# A nanobody against a Nocardia tautomerase

The surface this binder covers is mostly strand, with exposed hydrophobic side chains lying beside two arginines. It belongs to a tautomerase enzyme from Nocardia otitidiscaviarum, and the binder is a 119-residue nanobody. Every structure and binding effect described here is predicted by computation, not measured.

Target sequence: MGHPGSQYYNPDLRPDEIDTLLRTNYLLVQASRAALGLISSEIVGMAVEPRPGAIVIHVAATRETPALAEDLDDIVSDLHASLSGGPEQNSVIITRVHRGWPDATWHSGSYAPFYIAKPDDD

Starting nanobody: EVQLQESGGGLVQAGGSLRLSCAASGRILSNGFLGWFRQAPGKEREFVAEILWSADLPYYADSVKGRFTISRDNAKNTVYLQMNSLKPEDTAVYYCAAINGNRGEYNYWGQGTQVTVSS

Predicted structure:
Amino acid sequence: MGHPGSQYYNPDLRPDEIDTLLRTNYLLVQASRAALGLISSEIVGMAVEPRPGAIVIHVAATRETPALAEDLDDIVSDLHASLSGGPEQNSVIITRVHRGWPDATWHSGSYAPFYIAKPDDD
Amino acid sequence: EVQLQESGGGLVQAGGSLRLSCAASGRILSNGFLGWFRQAPGKEREFVAEILWSADLPYYADSVKGRFTISRDNAKNTVYLQMNSLKPEDTAVYYCAAINGNRGEYNYWGQGTQVTVSS
């Protein structure tokens, strides 16, 4: 019998790959919701990187401002609250702020991006 | 400001072990990371392992999982890299590095220590 969520994923995945994908998708949803209304114009990318015991929120920003720092604190607080009572309630949440635009590693590594700004809008 | 000093490198036969140390001077914030990178001749520097300073939460490159262990001694402001089952491919200069705060990239670097694994 497969994992309860497996009906939505590639049937060729191994059980351990499905577990990893389910955790990542769970965290993507929670992180995306925690960021609603808090993604300012200097933020040009956001990604979640699940690790054992930790959740790393990667932020690509063109500028580092006090307002950005406050927005990130608010996102982390909202995420922590939404994880309360669930399987990630004890995970440590850490932000890492990268100066500049997301590079190719954001799409090929352990990062799961949930926001990338559109360059040259208009 | 953080300064980093590596020690413990040397020559070892394949299958052997070494323990690298990195002493940090200065305050490391709770969301900081200390880690190890390595650079073999003619290759780009590559990530080996890192540890979240406030917690004992290590993270490893796939190539070293199960063979290397990163650990910390908070009282000595020191991180260690225990390297077991060493292979000639592990030959490199090993650098200690730090992120102090929530920066995305390592911005403090040691001078490096040579590890040579003979076959």
């Amino acid at each position: 019998m497969g994992h309860p969520g497996s009906q939505y994923y590639n049937p060729d995945l191994r059980p351990d790959e499905i577990d990893t994908l389910l955790r990542t998708n769970y965290l993507l949803v929670q992180a995306s919701r925690a960021a609603l209304g808090l993604i300012s114009s200097e933020i040009v990318g956001m990604a979640v990187e699940p690790r054992p015991g930790a959740i790393v929120i990667h932020v690509a920003a063109t500028r580092e401002t006090p307002a950005l720092a406050e927005d990130l604190d608010d996102i982390v607080s909202d995420l922590h609250a939404s994880l309360s009572g669930g399987p990630e309630q004890n995970s440590v949440i850490i932000t890492r702020v990268h100066r500049g635009w997301p590079d190719a590693t954001w799409h090929s590594g352990s990062y799961a991006p949930f926001y990338i700004a559109k360059p040259d809008d208009d | 400001e953080v300064q980093l000093q590596e020690s413990g490198g040397g020559l070892v036969q394949a299958g052997g072990s070494l323990r690298l140390s990195c002493a940090a001077s200065g305050r490391i914030l709770s969301n900081g990371f200390l880690g190890w990178f390595r650079q073999a001749p003619g290759k780009e520097r590559e990530f080996v392992a890192e540890i979240l300073w406030s917690a004992d939460l290590p993270y490893y490159a796939d190539s070293v999982k199960g063979r290397f262990t990163i650990s910390r001694d908070n009282a000595k402001n020191t991180v260690y890299l225990q390297m077991n089952s060493l292979k000639p491919e592990d030959t490199a200069v090993y650098y200690c590095a730090a992120i102090n705060g929530n920066r995305g990239e390592y911005n403090y670097w040691g001078q490096g220590t040579q590890v040579t694994v003979s076959s």

Numbering runs sequentially along each chain, without an antibody scheme. Each variant is built from and compared with the reference, the best design so far.

## CDR3 along the target strand

The binder's I99, in CDR3, only grazes target R96. Would the I99->V variant outcompete the starting design? Yes, the prediction is that it would, and V99 joins the reference. Valine grazes R96 just as lightly, so the contacts do not explain the gain.

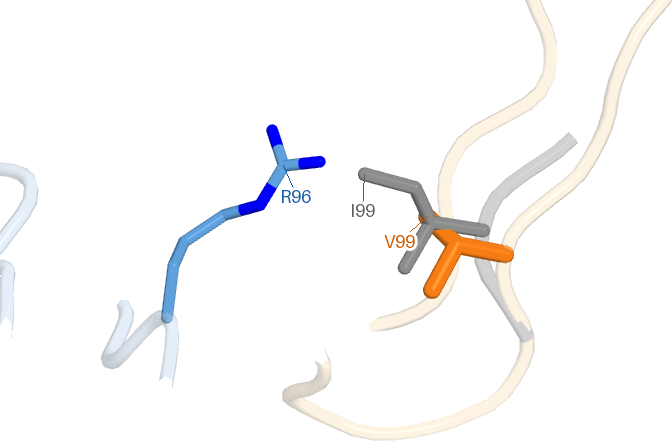
I99->V beside target R96, with the old side chain in gray, the new one in orange and the target in blue. Throughout, dashed lines are the polar contacts of just the one model drawn; a bond that most other predictions lack is treated as absent in the text.

Binder G104 hydrogen-bonds through its backbone to target R96 and V97. Does G104->A bring about stronger binding? Yes, predicted binding strengthens, and the mutation is kept. Alanine preserves both bonds and packs against target H98, while binder R103 gains a salt bridge to target E64. The methyl group probably adds a little packing and steadies a flexible backbone.

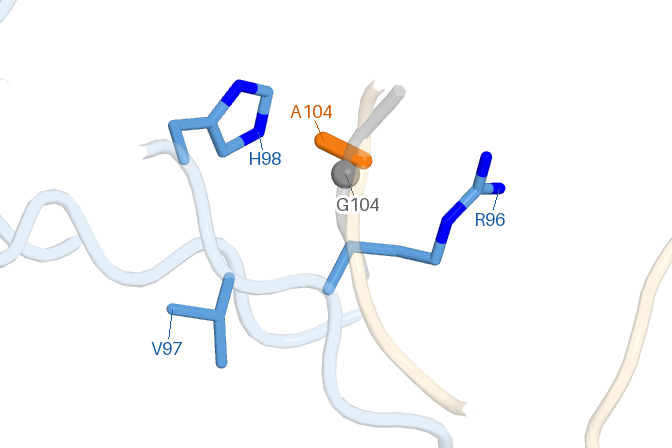
G104->A with target R96, V97 and H98.

Binder N102 hydrogen-bonds to target T95 and pairs its backbone with that of V97. How does N102->W alter recognition of the target? Modelled recognition worsens. Tryptophan keeps the backbone pairing and trades the T95 bond for packing on target L68 and V97, while binder A104 also packs on R96. Despite the added contact, the large ring may suit this spot poorly.

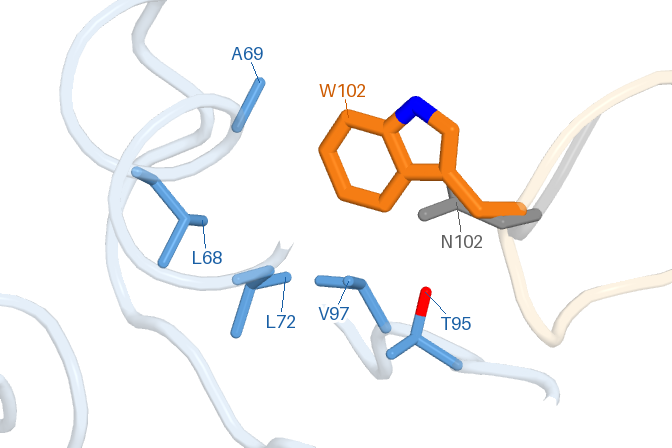
N102->W with target L68, A69, L72, T95 and V97.

## CDR1 and CDR2 over the hydrophobic patch

In CDR2, L52 rests on target I94 and L57 on target V92. Would a variant with both L52->Y and L57->V outcompete the reference? Yes, it is predicted to, and both mutations carry forward. Y52 spans V92 and I94, V57 meets target G53, A54 and V92, and binder A55 now touches V92 too. Fuller coverage of this nonpolar patch is a likely reason, though neither mutation can be credited alone.

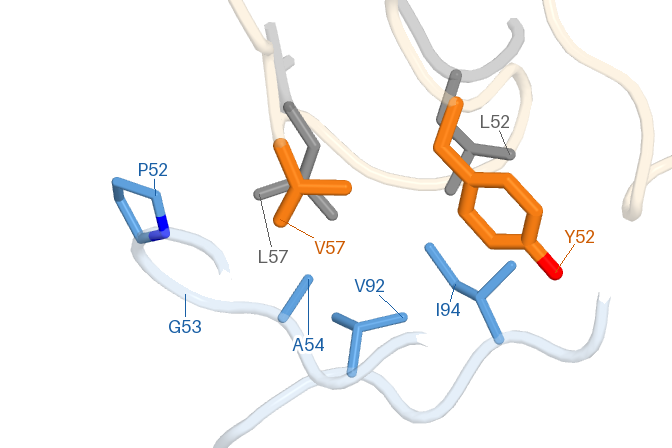
L52->Y and L57->V with target P52, G53, A54, V92 and I94.

F33, in CDR1, lies against target I94 and R96. Does F33->Q strengthen binding? No, computed binding weakens. Glutamine hydrogen-bonds to R96 but gives up the ring's packing, and binder A104 loses its backbone bond to R96. The new polar contact seems a poor exchange for a flat, nonpolar face.

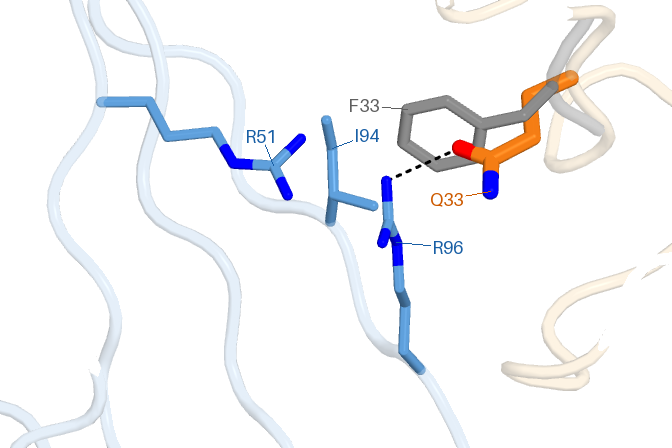
F33->Q with target R51, I94 and R96.

Binder Y52 covers target V92 and I94, while binder Y59 leans on target R51. How do Y52->G and Y59->V together alter recognition? Predicted recognition becomes far worse. The variant has no reliable modelled placement, so its contacts cannot be read. Removing both rings plausibly strips away too much packing surface, but the blame cannot be divided.

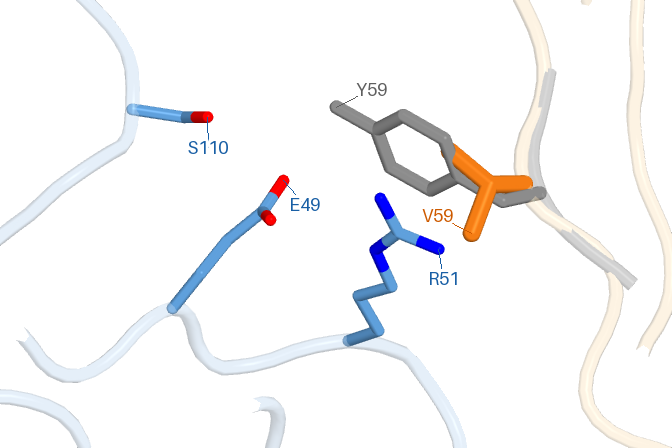
Y59->V laid onto the earlier design's pose, with target E49, R51 and S110.

Binder V57 sits against target G53, A54 and V92, and Y59 against R51. Would the variant carrying V57->I and Y59->T outcompete the reference? No, it is expected to lose. I57 keeps A54 and V92 but leaves G53, while T59 both touches and hydrogen-bonds to R51. Threonine may be a poor substitute for a broad ring against arginine, although the isoleucine could also be responsible.

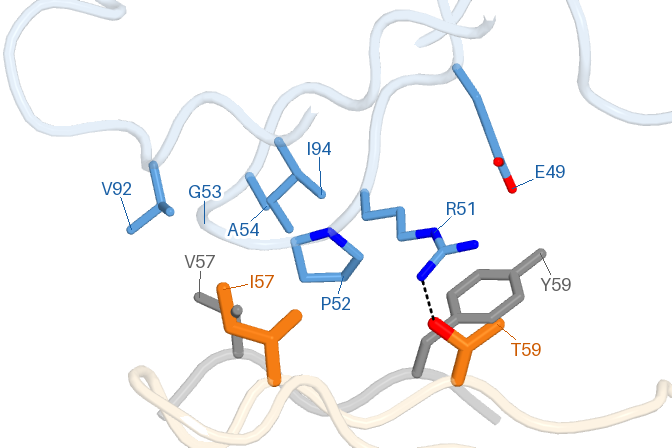
V57->I and Y59->T with target E49, R51, P52, G53, A54, V92 and I94.

## Around target R96

Binder A104 makes backbone bonds to target R96 and V97 and touches H98. Does the reversal A104->G bring stronger binding? No, predicted binding weakens. Both bonds survive, and binder R103 adds a backbone bond to R96, but the packing on H98 disappears. This supports the inference that the methyl group itself helps.

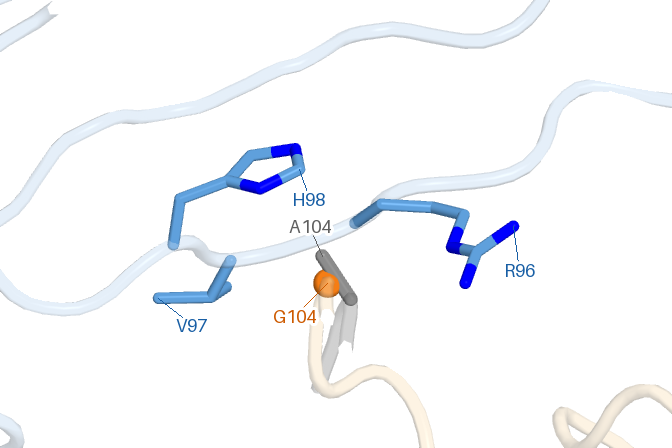
A104->G with target R96, V97 and H98.

Binder F33 contacts target I94 and R96, and binder R103 lies against target E64 in a salt bridge. How does combining F33->Y with R103->I change recognition? It worsens in the prediction. Y33 packs on and hydrogen-bonds to R96 but leaves I94, and I103 merely brushes E64 and V97. Binder Y52 gains a bond to R96 and loses V92, while A104 loses its bond to R96. Either the lost charge pair or the disturbed packing could account for the result.

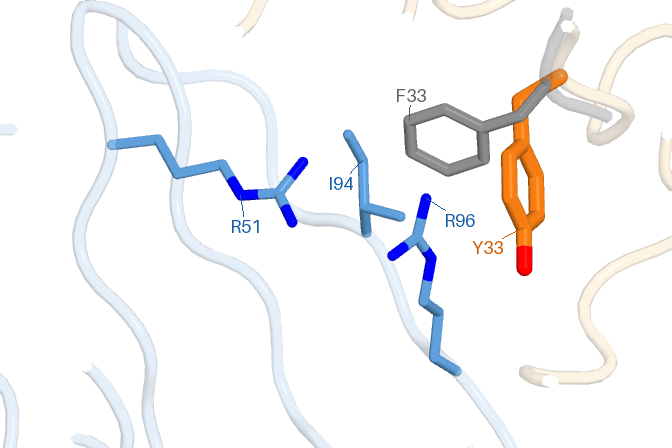
F33->Y with target R51, I94 and R96.

E50, in the binder's CDR2, forms salt bridges with target R51 and R96. Would the E50->Q variant outcompete the reference? No, it is predicted to lose by a wide margin, and no dependable bound arrangement emerges. Glutamine has nearly the shape of glutamate without the charge, which suggests that the two arginines need a negative partner.

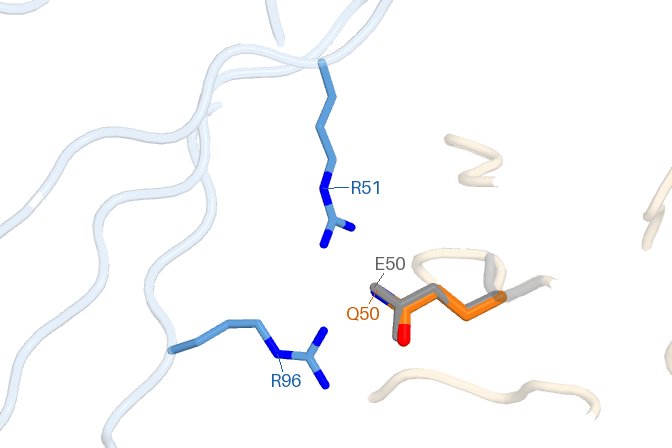
E50->Q laid onto the earlier design's pose, with target R51 and R96.

## CDR3 and the flank of CDR2

Binder N102 bonds to target T95 and to the backbone of V97. Does N102->P produce stronger binding? No, modelled binding is far weaker. The V97 pairing remains and the T95 bond goes, as with tryptophan, so contacts alone do not explain the size of the drop. Proline restricts backbone angles and lacks an amide hydrogen, which may strain the loop.

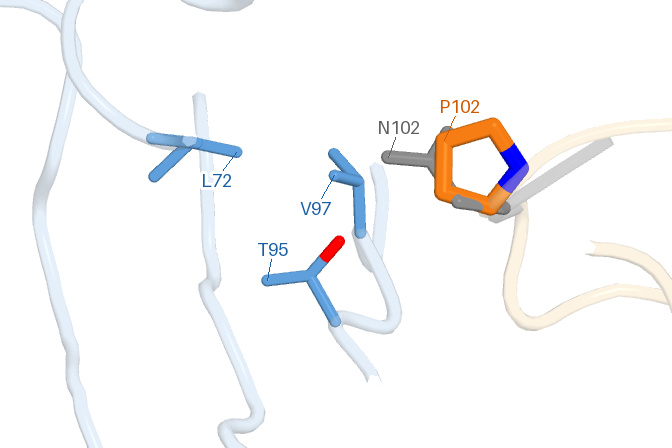
N102->P with target L72, T95 and V97.

Binder Y59 lays its ring against target R51. How does Y59->P alter recognition? Predicted recognition deteriorates sharply, leaving no trustworthy pose. Proline removes the ring and may also distort the binder's backbone. Every variant replacing Y59 fares worse, consistent with a useful aromatic contact, though only this one changes the position alone.

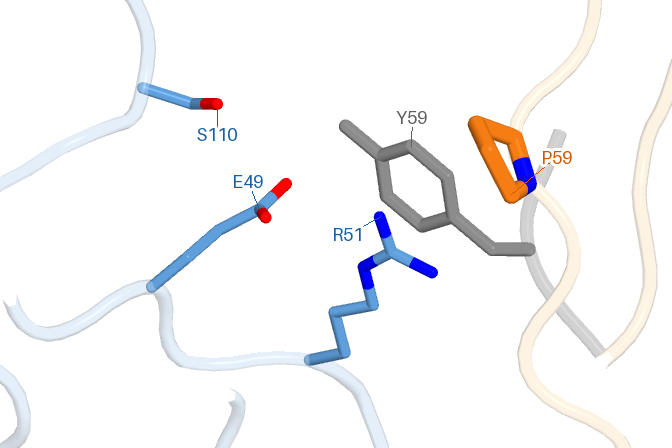
Y59->P with target E49, R51 and S110.

Binder R103 both packs and pairs its charge with target E64. Would the R103->K variant outcompete the reference? Plausibly not; they look evenly matched in the prediction, and arginine stays. Lysine keeps the salt bridge without the packing, and binder A55 slips off target V92. A positive charge on a long side chain appears to be enough here.

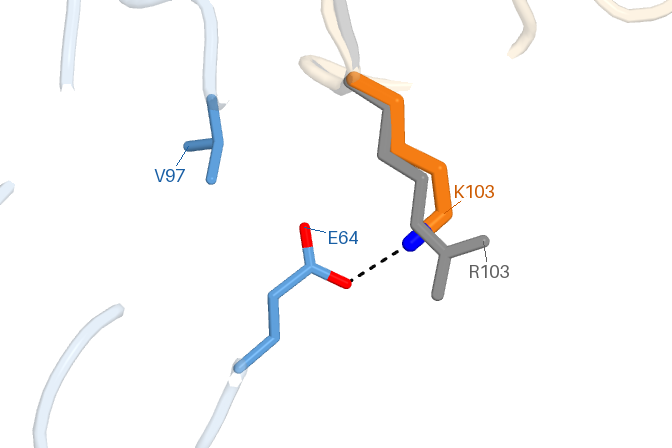
R103->K with target E64 and V97.

Y106, in CDR3, makes only glancing contact with target R96. Does Y106->H bring about stronger binding? No, computed binding weakens. Histidine touches R96 just as faintly, but the whole binder shifts. Its E50 loses the salt bridge to target R51, and its Y52 and A55 leave V92. In exchange, binder V57 reaches R51 and I94, and binder P58 makes a backbone bond to R51. The tyrosine may therefore help hold the binder's orientation indirectly.

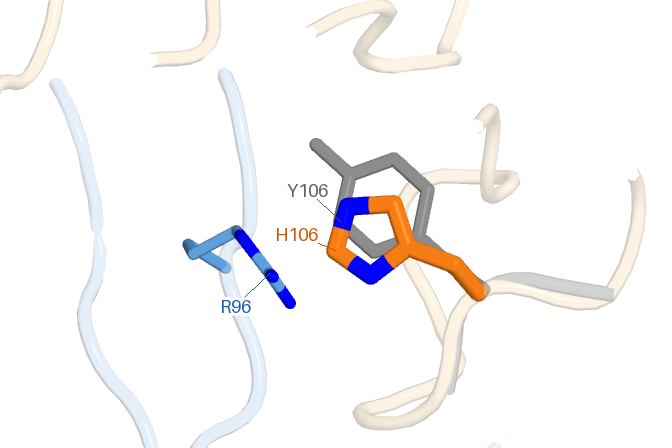
Y106->H near target R96, with the old binder laid onto the new pose.

At binder N102, the partners are still target T95 and the V97 backbone. How does N102->D alter recognition? Predicted recognition is essentially unchanged, and the reference keeps asparagine. Aspartate retains the V97 pairing without the T95 bond, so that bond seems dispensable. The setbacks with tryptophan and proline more likely reflect bulk and backbone restriction.

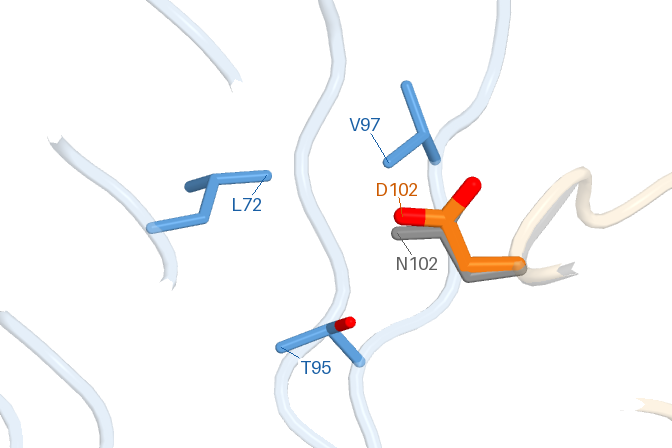
N102->D with target L72, T95 and V97.

## The whole interface

The best design carries L52->Y, L57->V, I99->V and G104->A. It is predicted to bind far better than the start, with a confidently modelled interface.

Final nanobody: EVQLQESGGGLVQAGGSLRLSCAASGRILSNGFLGWFRQAPGKEREFVAEIYWSADVPYYADSVKGRFTISRDNAKNTVYLQMNSLKPEDTAVYYCAAVNGNRAEYNYWGQGTQVTVSS

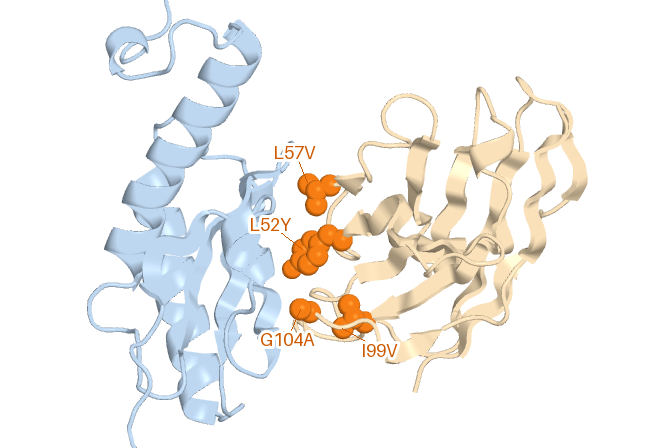
The final complex, with the target pale blue, the binder pale orange and the side chains that differ from the start as orange spheres.

The predictions favor a negative charge at binder position 50, facing target R51 and R96, with F33 and Y59 laying aromatic rings against those arginines. Over target V92 and I94 they favor broad nonpolar coverage, supplied by Y52 and V57 as a pair.

In CDR3, they favor backbone pairing with target V97, a compact polar residue such as asparagine or aspartate at 102, and alanine at 104 against target H98. Arginine and lysine serve equally at 103, opposite target E64. V99 and Y106 are preferred despite little direct contact.

The changes to avoid, on these predictions, are neutralising E50, placing proline at 59 or 102, putting tryptophan at 102, and trading aromatic packing for an extra hydrogen bond.